# Mutations in an antibody Fv designed against a Toprim domain-containing protein

An arginine near the end of a helix stood out in the site on the target, a Toprim domain-containing protein from a Candidatus Woesearchaeota archaeon. Both chains of the starting Fv converged on it, VH through salt bridges and VL through packing and hydrogen bonds. All structures and outcomes here were computed, with prediction rather than assay settling each comparison.

Target: MEIEQLINNYKDFLVIVEGQKDCQCLQHLGFTHILILNKPLFAVVEEVVAQQPQKVVLLTDLDTAGKKLYRYLYKHLTRHGIPVDDTLRHFLFKETPVRQIEGLCSYLGLHKL

Starting design: VH: EVQLVQSGAEVKKPGASVKVSCKASGYDFDLYDIYWVRQAPGQGLEWIGEIDTDKGTTNFNEKFKSRATLTVDTSTSTAYLELSSLRSEDTAVYYCARDEDPLYWGQGTLVTVSS VL: DIQMTQSPSSLSASVGDRVTITCKASQNIYRSLAWFQQKPGKAPKGLIYSASNLHSGVPSRFSGSGSGTDFTLTISSLQPEDFATYYCQQLRSTPYTFGQGTKVEIK

Modelled complex:
């Protein structure tokens, strides 16, 4: 599966990222529902649960700190009945050198301005 | 591949303690919680508690809180359940599991409490 | 504690039958419900999380539905390997209680 096609499949779902630079990259790629981890994680979970999305895509960074954020969000969201889709995250980890989400746009050759 | 391998069966007398080990392999141990479930013979499943393998913090079913201790040894990627003041009602198979993906369970440890 | 009540406690069915198992929570658990399958002498196996989402590798004949207090596990066409005991578990609040189980036996 091509990475561009996979990204296209997830652009309309709620996606959670660590910071503003990650958000800017995903906006560039056409993501329309982006939530930044800019408050305590319990408050992020509460906000997502209140929205009752069909599912959530977690795109925290693929380094050690980002993996711990992923585990916390996955556990609490699924326990509150919010499904998490990790297909895109798993693809990035396994099939690309990308470990910082803000670097995804450079990897795809979109970072030109 | 992910594996959780538990210690062998135990036979205990009432009033004794038991310590069950759960050795994890095939993944980053400190990224996932470990939780414990037991099943008395011919009975259903009962959640005992969970431990954050990174911070060591725990959550317990209040039923067990005064008698149960959950610990981890990160150098060996091993989680432990210790249950004290054993009674015949504590006879069960004890399972460890990796928190967010219950498809990864230990094989179970039979603890028999008899006089 | 949140009580989880399954029905029926057991059922007998033939290969190819549609099987429905229900689970009722004593209070609103939203969609914080999982379903497990257990065969004798084995650890439980996860089937459904968040009320209706299949775990990877679980056959599509399994489905879950419901929210709030009433939940259903459905096996659309029972297969020989599906004879087992099924449990629901709520994950809304600790202790994360299980239903008492439903044993599905061959007729």
């Amino acid at each position: 599966m091509e990475i561009e096609q996979l990204i296209n499949n997830y652009k309309d779902f709620l996606v959670i990222v660590e910071g503003q630079k990650d958000c800017q990259c995903l906006q560039h790629l056409g993501f329309t529902h982006i939530l930044i981890l800019n408050k305590p994680l319990f408050a992020v979970v509460e906000e997502v649960v209140a929205q009752q999305p069909q599912k959530v895509v977690l795109l925290t960074d693929l380094d050690t700190a980002g993996k711990k954020l992923y585990r916390y969000l996955y556990k609490h969201l699924t326990r509150h009945g919010i499904p998490v889709d990790d297909t895109l995250r798993h693809f990035l980890f396994k099939e690309t050198p990308v470990r910082q989400i803000e670097g995804l746009c450079s990897y795809l050759g979109l970072h030109k301005l | 591949e992910v594996q959780l391998v538990q210690s062998g069966a135990e036979v205990k007398k009432p009033g004794a303690s038991v310590k069950v080990s759960c050795k994890a392999s095939g993944y980053d141990f400190d990224l996932y919680d470990i939780y414990w479930v037991r099943q008395a013979p011919g009975q259903g499943l009962e959640w005992i508690g969970e431990i954050d393998t990174d911070k060591g913090t725990t959550n317990f079913n209040e039923k067990f809180k005064s008698r149960a201790t959950l610990t981890v040894d990160t150098s060996t990627s091993t989680a432990y359940l210790e249950l004290s003041s054993l009674r015949s009602e504590d006879t069960a198979v004890y399972y460890c599991a990796r928190d967010e993906d219950p498809l990864y369970w230990g094989q179970g440890t039979l603890v028999t409490v008899s006089s | 504690d949140i009580q989880m009540t399954q029905s029926p406690s057991s059922l007998s069915a033939s290969v190819g039958d549609r099987v429905t198992i229900t689970c009722k929570a004593s209070q609103n658990i939203y969609r914080s419900l999982a379903w497990f399958q257990q065969k004798p002498g084995k650890a439980p196996k996860g089937l459904i999380y968040s009320a209706s989402n299949l775990h990877s590798g679980v056959p599509s004949r399994f489905s879950g539905s419901g929210s709030g207090t009433d939940f259903t596990l459905t096996i659309s066409s029972l297969q020989p390997e599906d004879f087992a005991t099924y449990y629901c578990q709520q994950l809304r609040s600790t202790p994360y209680t299980f239903g008492q189980g439903t044993k599905v036996e061959i007729k």

Numbering is sequential along each chain. Binder residues are marked VH or VL, and unmarked residues, such as this arginine, Arg79, belong to the target. Each trial was made from, and compared with, the best design so far, called the reference.

1. VL L91Y replaced a leucine that lay against Arg79. The mutation was predicted to be unfavorable for binding and was dropped. The variant could not be placed reliably on the target, so its contacts offered no explanation.

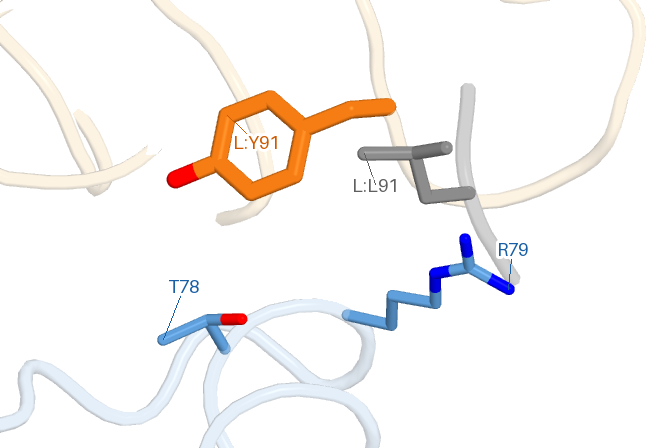
VL L91Y beside Thr78 and Arg79, with the old side chain gray, the new one orange and target residues blue. The close-ups each come from a single predicted structure, whose polar contacts are dashed; the text goes by what most predictions agree on, which may be fewer bonds.

2. VH E100G removed a side chain that rested on Arg71 and Tyr74 and formed a salt bridge with the former. The variant was a stronger predicted binder and became the reference. Glycine only grazed those residues, VH Leu31 and VH Tyr32 lost contacts with Arg71, and VH Asp54 settled against Lys68. Room or backbone freedom in CDR-H3 may have been worth more than the salt bridge.

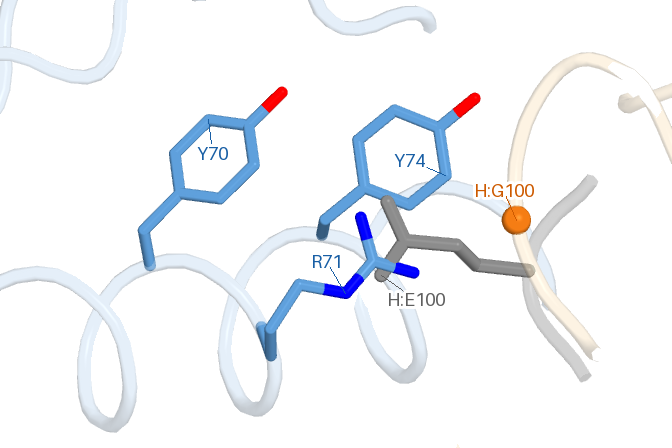
VH E100G with Tyr70, Arg71 and Tyr74.

3. VH D99E, VL H55Q and VL R92Y were made together. In the reference, VH Asp99 brushed Arg71 and Lys75, VL Arg92 brushed His80, and VL His55 had no lasting contact. The variant was expected to bind far more weakly and was discarded. No dependable pose emerged, and the loss could not be assigned to any one mutation.

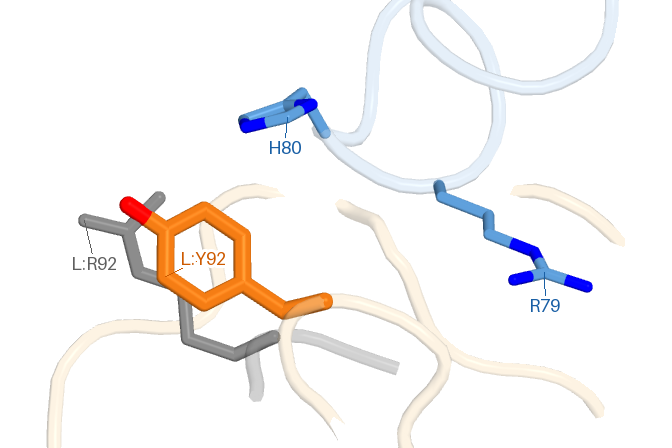
VL R92Y near Arg79 and His80, with the variant laid onto the earlier design's pose.

4. VH D99E, VH P102W and VL L91Y were combined. They replaced, respectively, the aspartate near Arg71 and Lys75, a proline without steady contact, and the leucine on Arg79. The Fv was predicted to bind better, and all three mutations were carried forward. The pose shifted, setting VH Glu99 against Tyr74 and VL Tyr91 against Thr78, while VH Trp102 found no regular partner. VH Asp28 and VH Asp30 gained salt bridges to Lys67, and VH Leu31 met Tyr70, although VH Glu50 lost its bridge to Lys75. The gain may have come from this reseating as a whole, since VL L91Y alone had fared poorly.

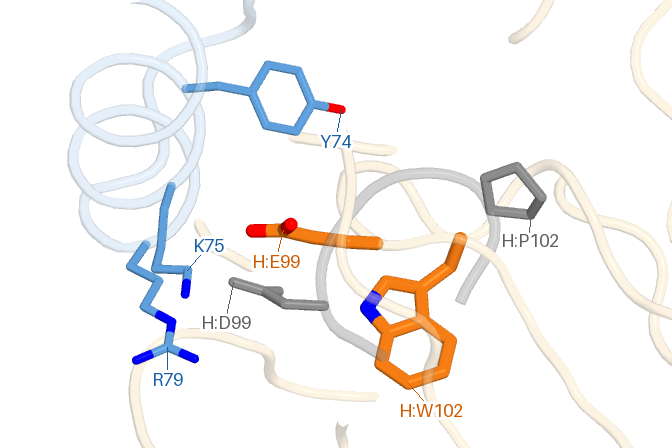
VH D99E and VH P102W with Tyr74, Lys75 and Arg79.

5. VH Y32L replaced a tyrosine that hydrogen-bonded to Tyr70 and Asp86 and leaned on Tyr70 and Tyr74. The mutation was computed to be roughly neutral for binding, and the reference stood. Leucine kept the Tyr74 contact without the hydrogen bonds. New packing of VH Asp28 against Lys67 and Phe93, and a restored bridge from VH Glu50 to Lys75, may have compensated.

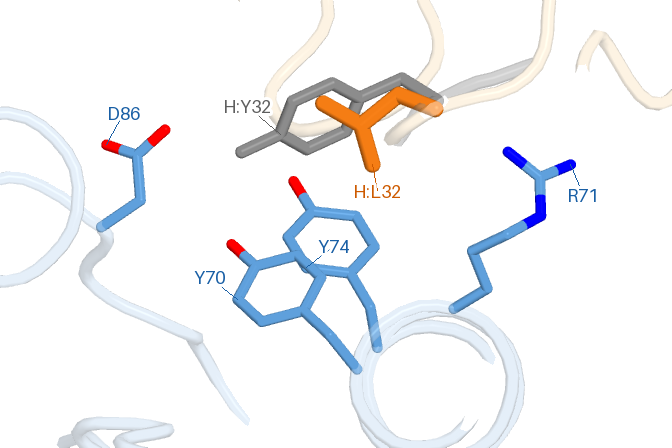
VH Y32L among Tyr70, Arg71, Tyr74 and Asp86.

6. VL S32I altered a serine that hydrogen-bonded to the backbone of Thr78, Arg79 and Gly81. The variant was a weaker predicted binder and was set aside. Isoleucine lay against Arg79, and salt bridges from VH Asp28 to Lys67 and from VH Arg98 to Asp86 were lost. Exposed backbone at a helix end probably suited a small hydroxyl better than a branched hydrocarbon.

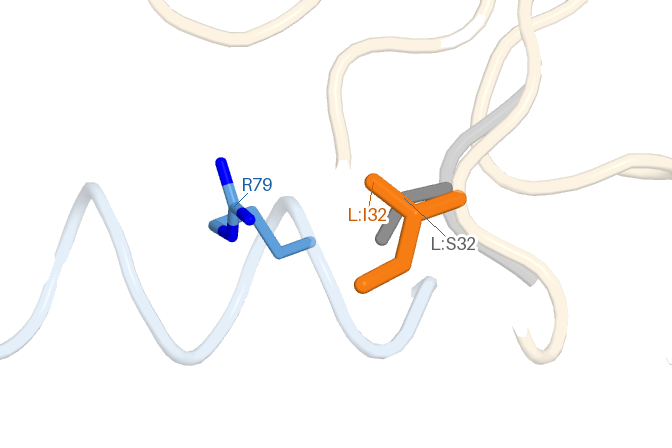
VL S32I beside Arg79, with the old binder laid onto the new pose.

7. VH R98H, VL S32L and VL Y91T changed the arginine paired with Asp86, the backbone-binding serine and the tyrosine on Thr78. The variant was expected to bind much more weakly and was not kept. Its placement was uncertain. Losing those interactions together was a plausible cause, but their shares could not be separated.

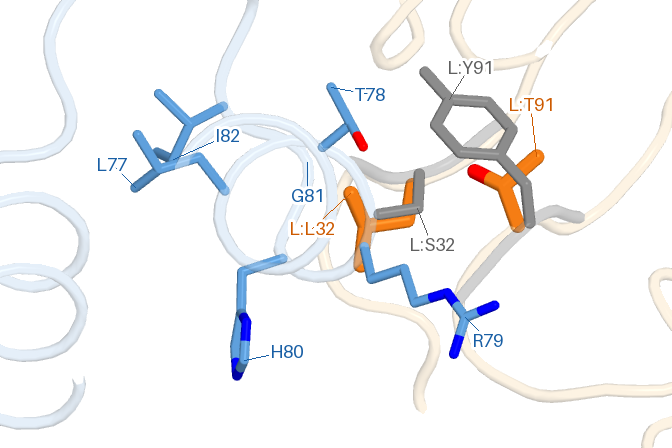
VL S32L and VL Y91T near Leu77 to Ile82, with the variant laid onto the earlier design's pose.

8. VH D52E lengthened an acid that formed a salt bridge with Arg71. With this mutation the Fv was modelled to bind better, and it became the reference. The glutamate itself only skimmed Arg71 and Lys75, but VH Asp54 now paired with Arg71, VH Glu99 paired with Lys75, and VH Asp28 reached Phe93. The benefit therefore seemed indirect, arising from a rearrangement of acids around the basic helix.

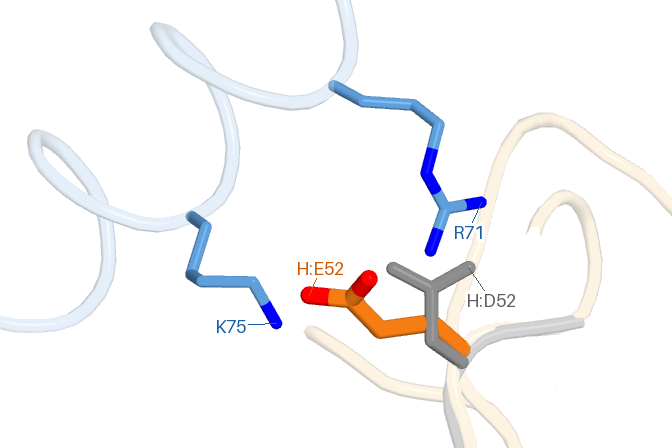
VH D52E with Arg71 and Lys75.

9. VL H55Q exchanged a histidine that had no consistent target contact. It was predicted to be unfavorable for binding, and histidine stayed. Glutamine likewise made no steady contact. VH Glu99 lost its packing against Tyr74 and VH Asp28 left Phe93, even as new salt bridges formed. An indirect effect was likely, though the contacts did not reveal its route.

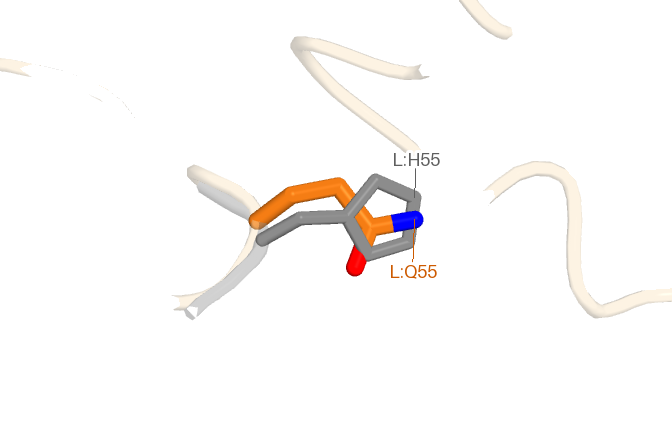
VL H55Q, with no target residue close enough to be drawn.

10. VH T53Q replaced a threonine hydrogen-bonded to Arg71. The variant was computed to be a weaker binder and was dropped. Glutamine scarcely reached Arg71, and the backbone hydrogen bond between VH Leu31 and that arginine also disappeared. The short threonine may have helped hold Arg71 in position for its other partners.

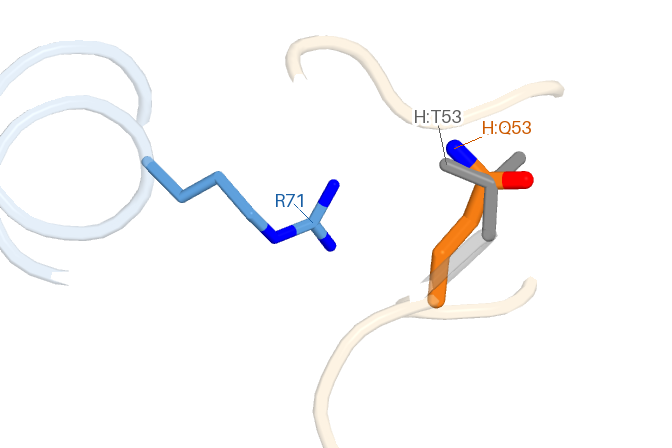
VH T53Q beside Arg71.

11. VL S93D placed a charge where serine had made no lasting contact. The variant was expected to bind about as tightly, and the reference was unchanged. Aspartate also found no partner, suggesting that extra negative charge did little away from the target's basic side chains.

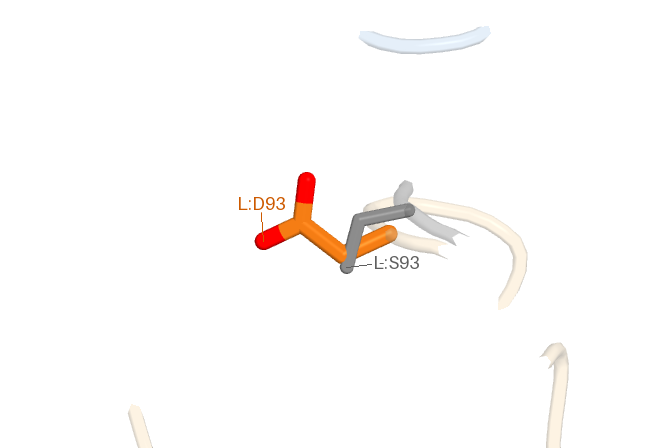
VL S93D, with no target residue within drawing distance.

12. VH G100L added a side chain where glycine lightly touched Tyr74. The Fv was predicted to bind far worse, and glycine was retained. Leucine pressed against Tyr74 and Thr78, but VH Glu99 lost both its Tyr74 packing and its Lys75 salt bridge. The added bulk apparently displaced a more valuable neighbor.

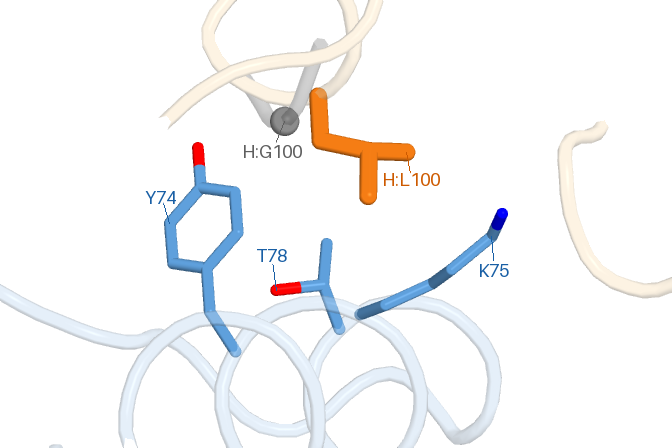
VH G100L with Tyr74, Lys75 and Thr78.

13. VH E52Q neutralized the glutamate at the fringe of Arg71 and Lys75. The mutation was computed to be unfavorable for binding and was not adopted. Glutamine kept only a marginal contact with Arg71. Because the two side chains are similar in size, the charge probably mattered even without a direct salt bridge.

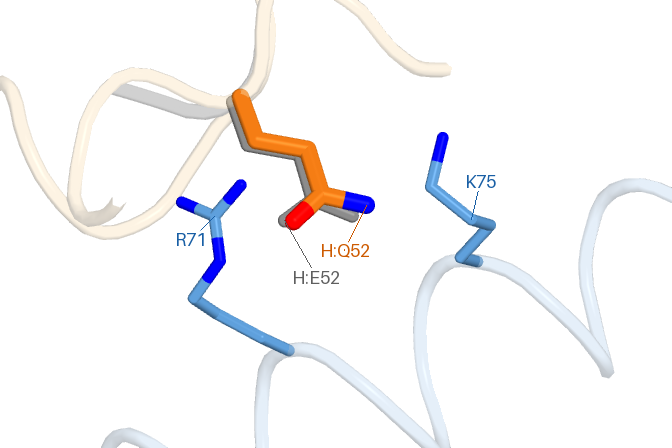
VH E52Q with Arg71 and Lys75.

14. VH G100Y put an aromatic ring in place of the glycine that grazed Tyr74. The variant was a far weaker predicted binder and was discarded. Tyrosine lay across Tyr74, Lys75 and Thr78, while VH Glu99 left Tyr74, VH Asp28 left Phe93, and VH Asp30 lost its bridge to Lys67. As with glutamate and leucine, local contacts here seemed to cost more than they returned.

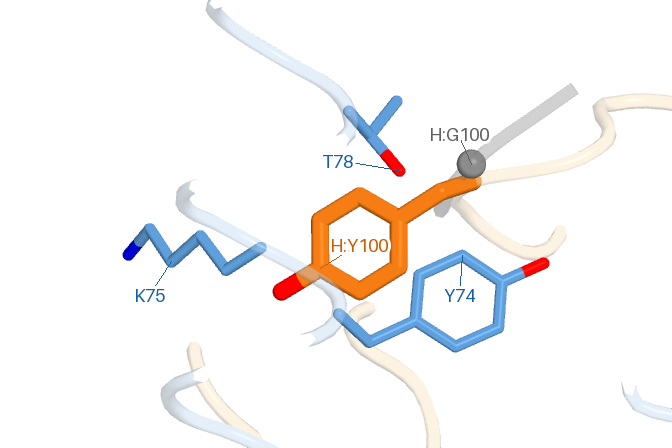
VH G100Y with Tyr74, Lys75 and Thr78.

15. VH E99D shortened the glutamate that rested on Tyr74 and paired with Lys75. The variant was expected to bind more weakly, so glutamate remained. Aspartate made only glancing contact with Tyr74 and Arg79, and new polar contacts elsewhere did not make up the difference. Glutamate's extra methylene probably supplied the reach to pack and pair at once in this pose.

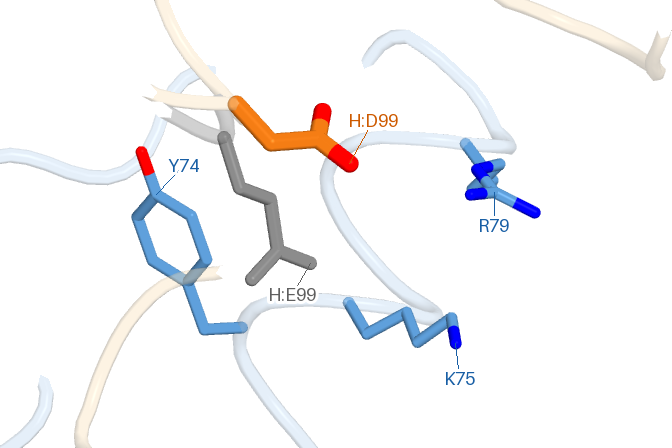
VH E99D with Tyr74, Lys75 and Arg79.

The best design overall was that of trial 8, carrying VH D52E, D99E, E100G and P102W together with VL L91Y. It was predicted to bind far better than the starting design, and its interface was modelled with confidence.

Final design: VH: EVQLVQSGAEVKKPGASVKVSCKASGYDFDLYDIYWVRQAPGQGLEWIGEIETDKGTTNFNEKFKSRATLTVDTSTSTAYLELSSLRSEDTAVYYCAREGDWLYWGQGTLVTVSS VL: DIQMTQSPSSLSASVGDRVTITCKASQNIYRSLAWFQQKPGKAPKGLIYSASNLHSGVPSRFSGSGSGTDFTLTISSLQPEDFATYYCQQYRSTPYTFGQGTKVEIK

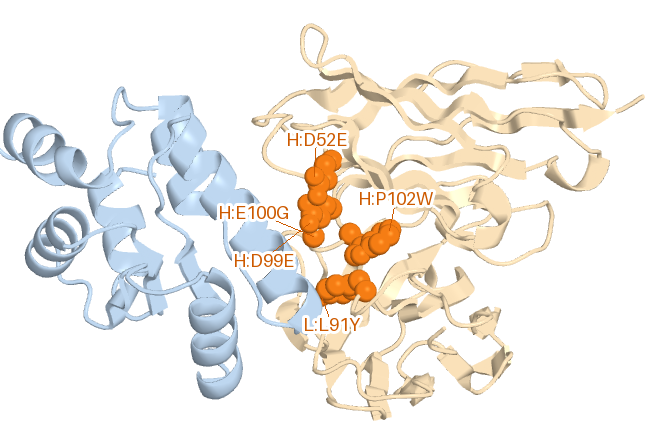
The whole final complex, with the target pale blue, the binder pale orange and side chains that differ from the start as orange spheres.

Overall, the predictions favored an acidic VH surface against the basic helix. VH Asp28 and VH Asp30 met Lys67, VH Asp33 and VH Asp54 met Arg71, and VH Glu50 met Arg79, although these positions were not varied. Glutamate was preferred to aspartate at VH 52 and VH 99, threonine to glutamine at VH 53, and glycine to every larger residue tried at VH 100. VH 32 accepted either tyrosine or leucine against Tyr74. Around the helix end, the favored design used the small hydroxyl of VL Ser32 on the target backbone, VL Arg92 on His80, VL Tyr96 on Arg79 and VL Tyr91 on Thr78, the last accepted only alongside CDR-H3 mutations. The predictions argued against bulk at VH 100, a hydrophobic residue at VL 32, loss of charge at VH 52, and assuming that a residue without target contacts, such as VL His55, was free to change.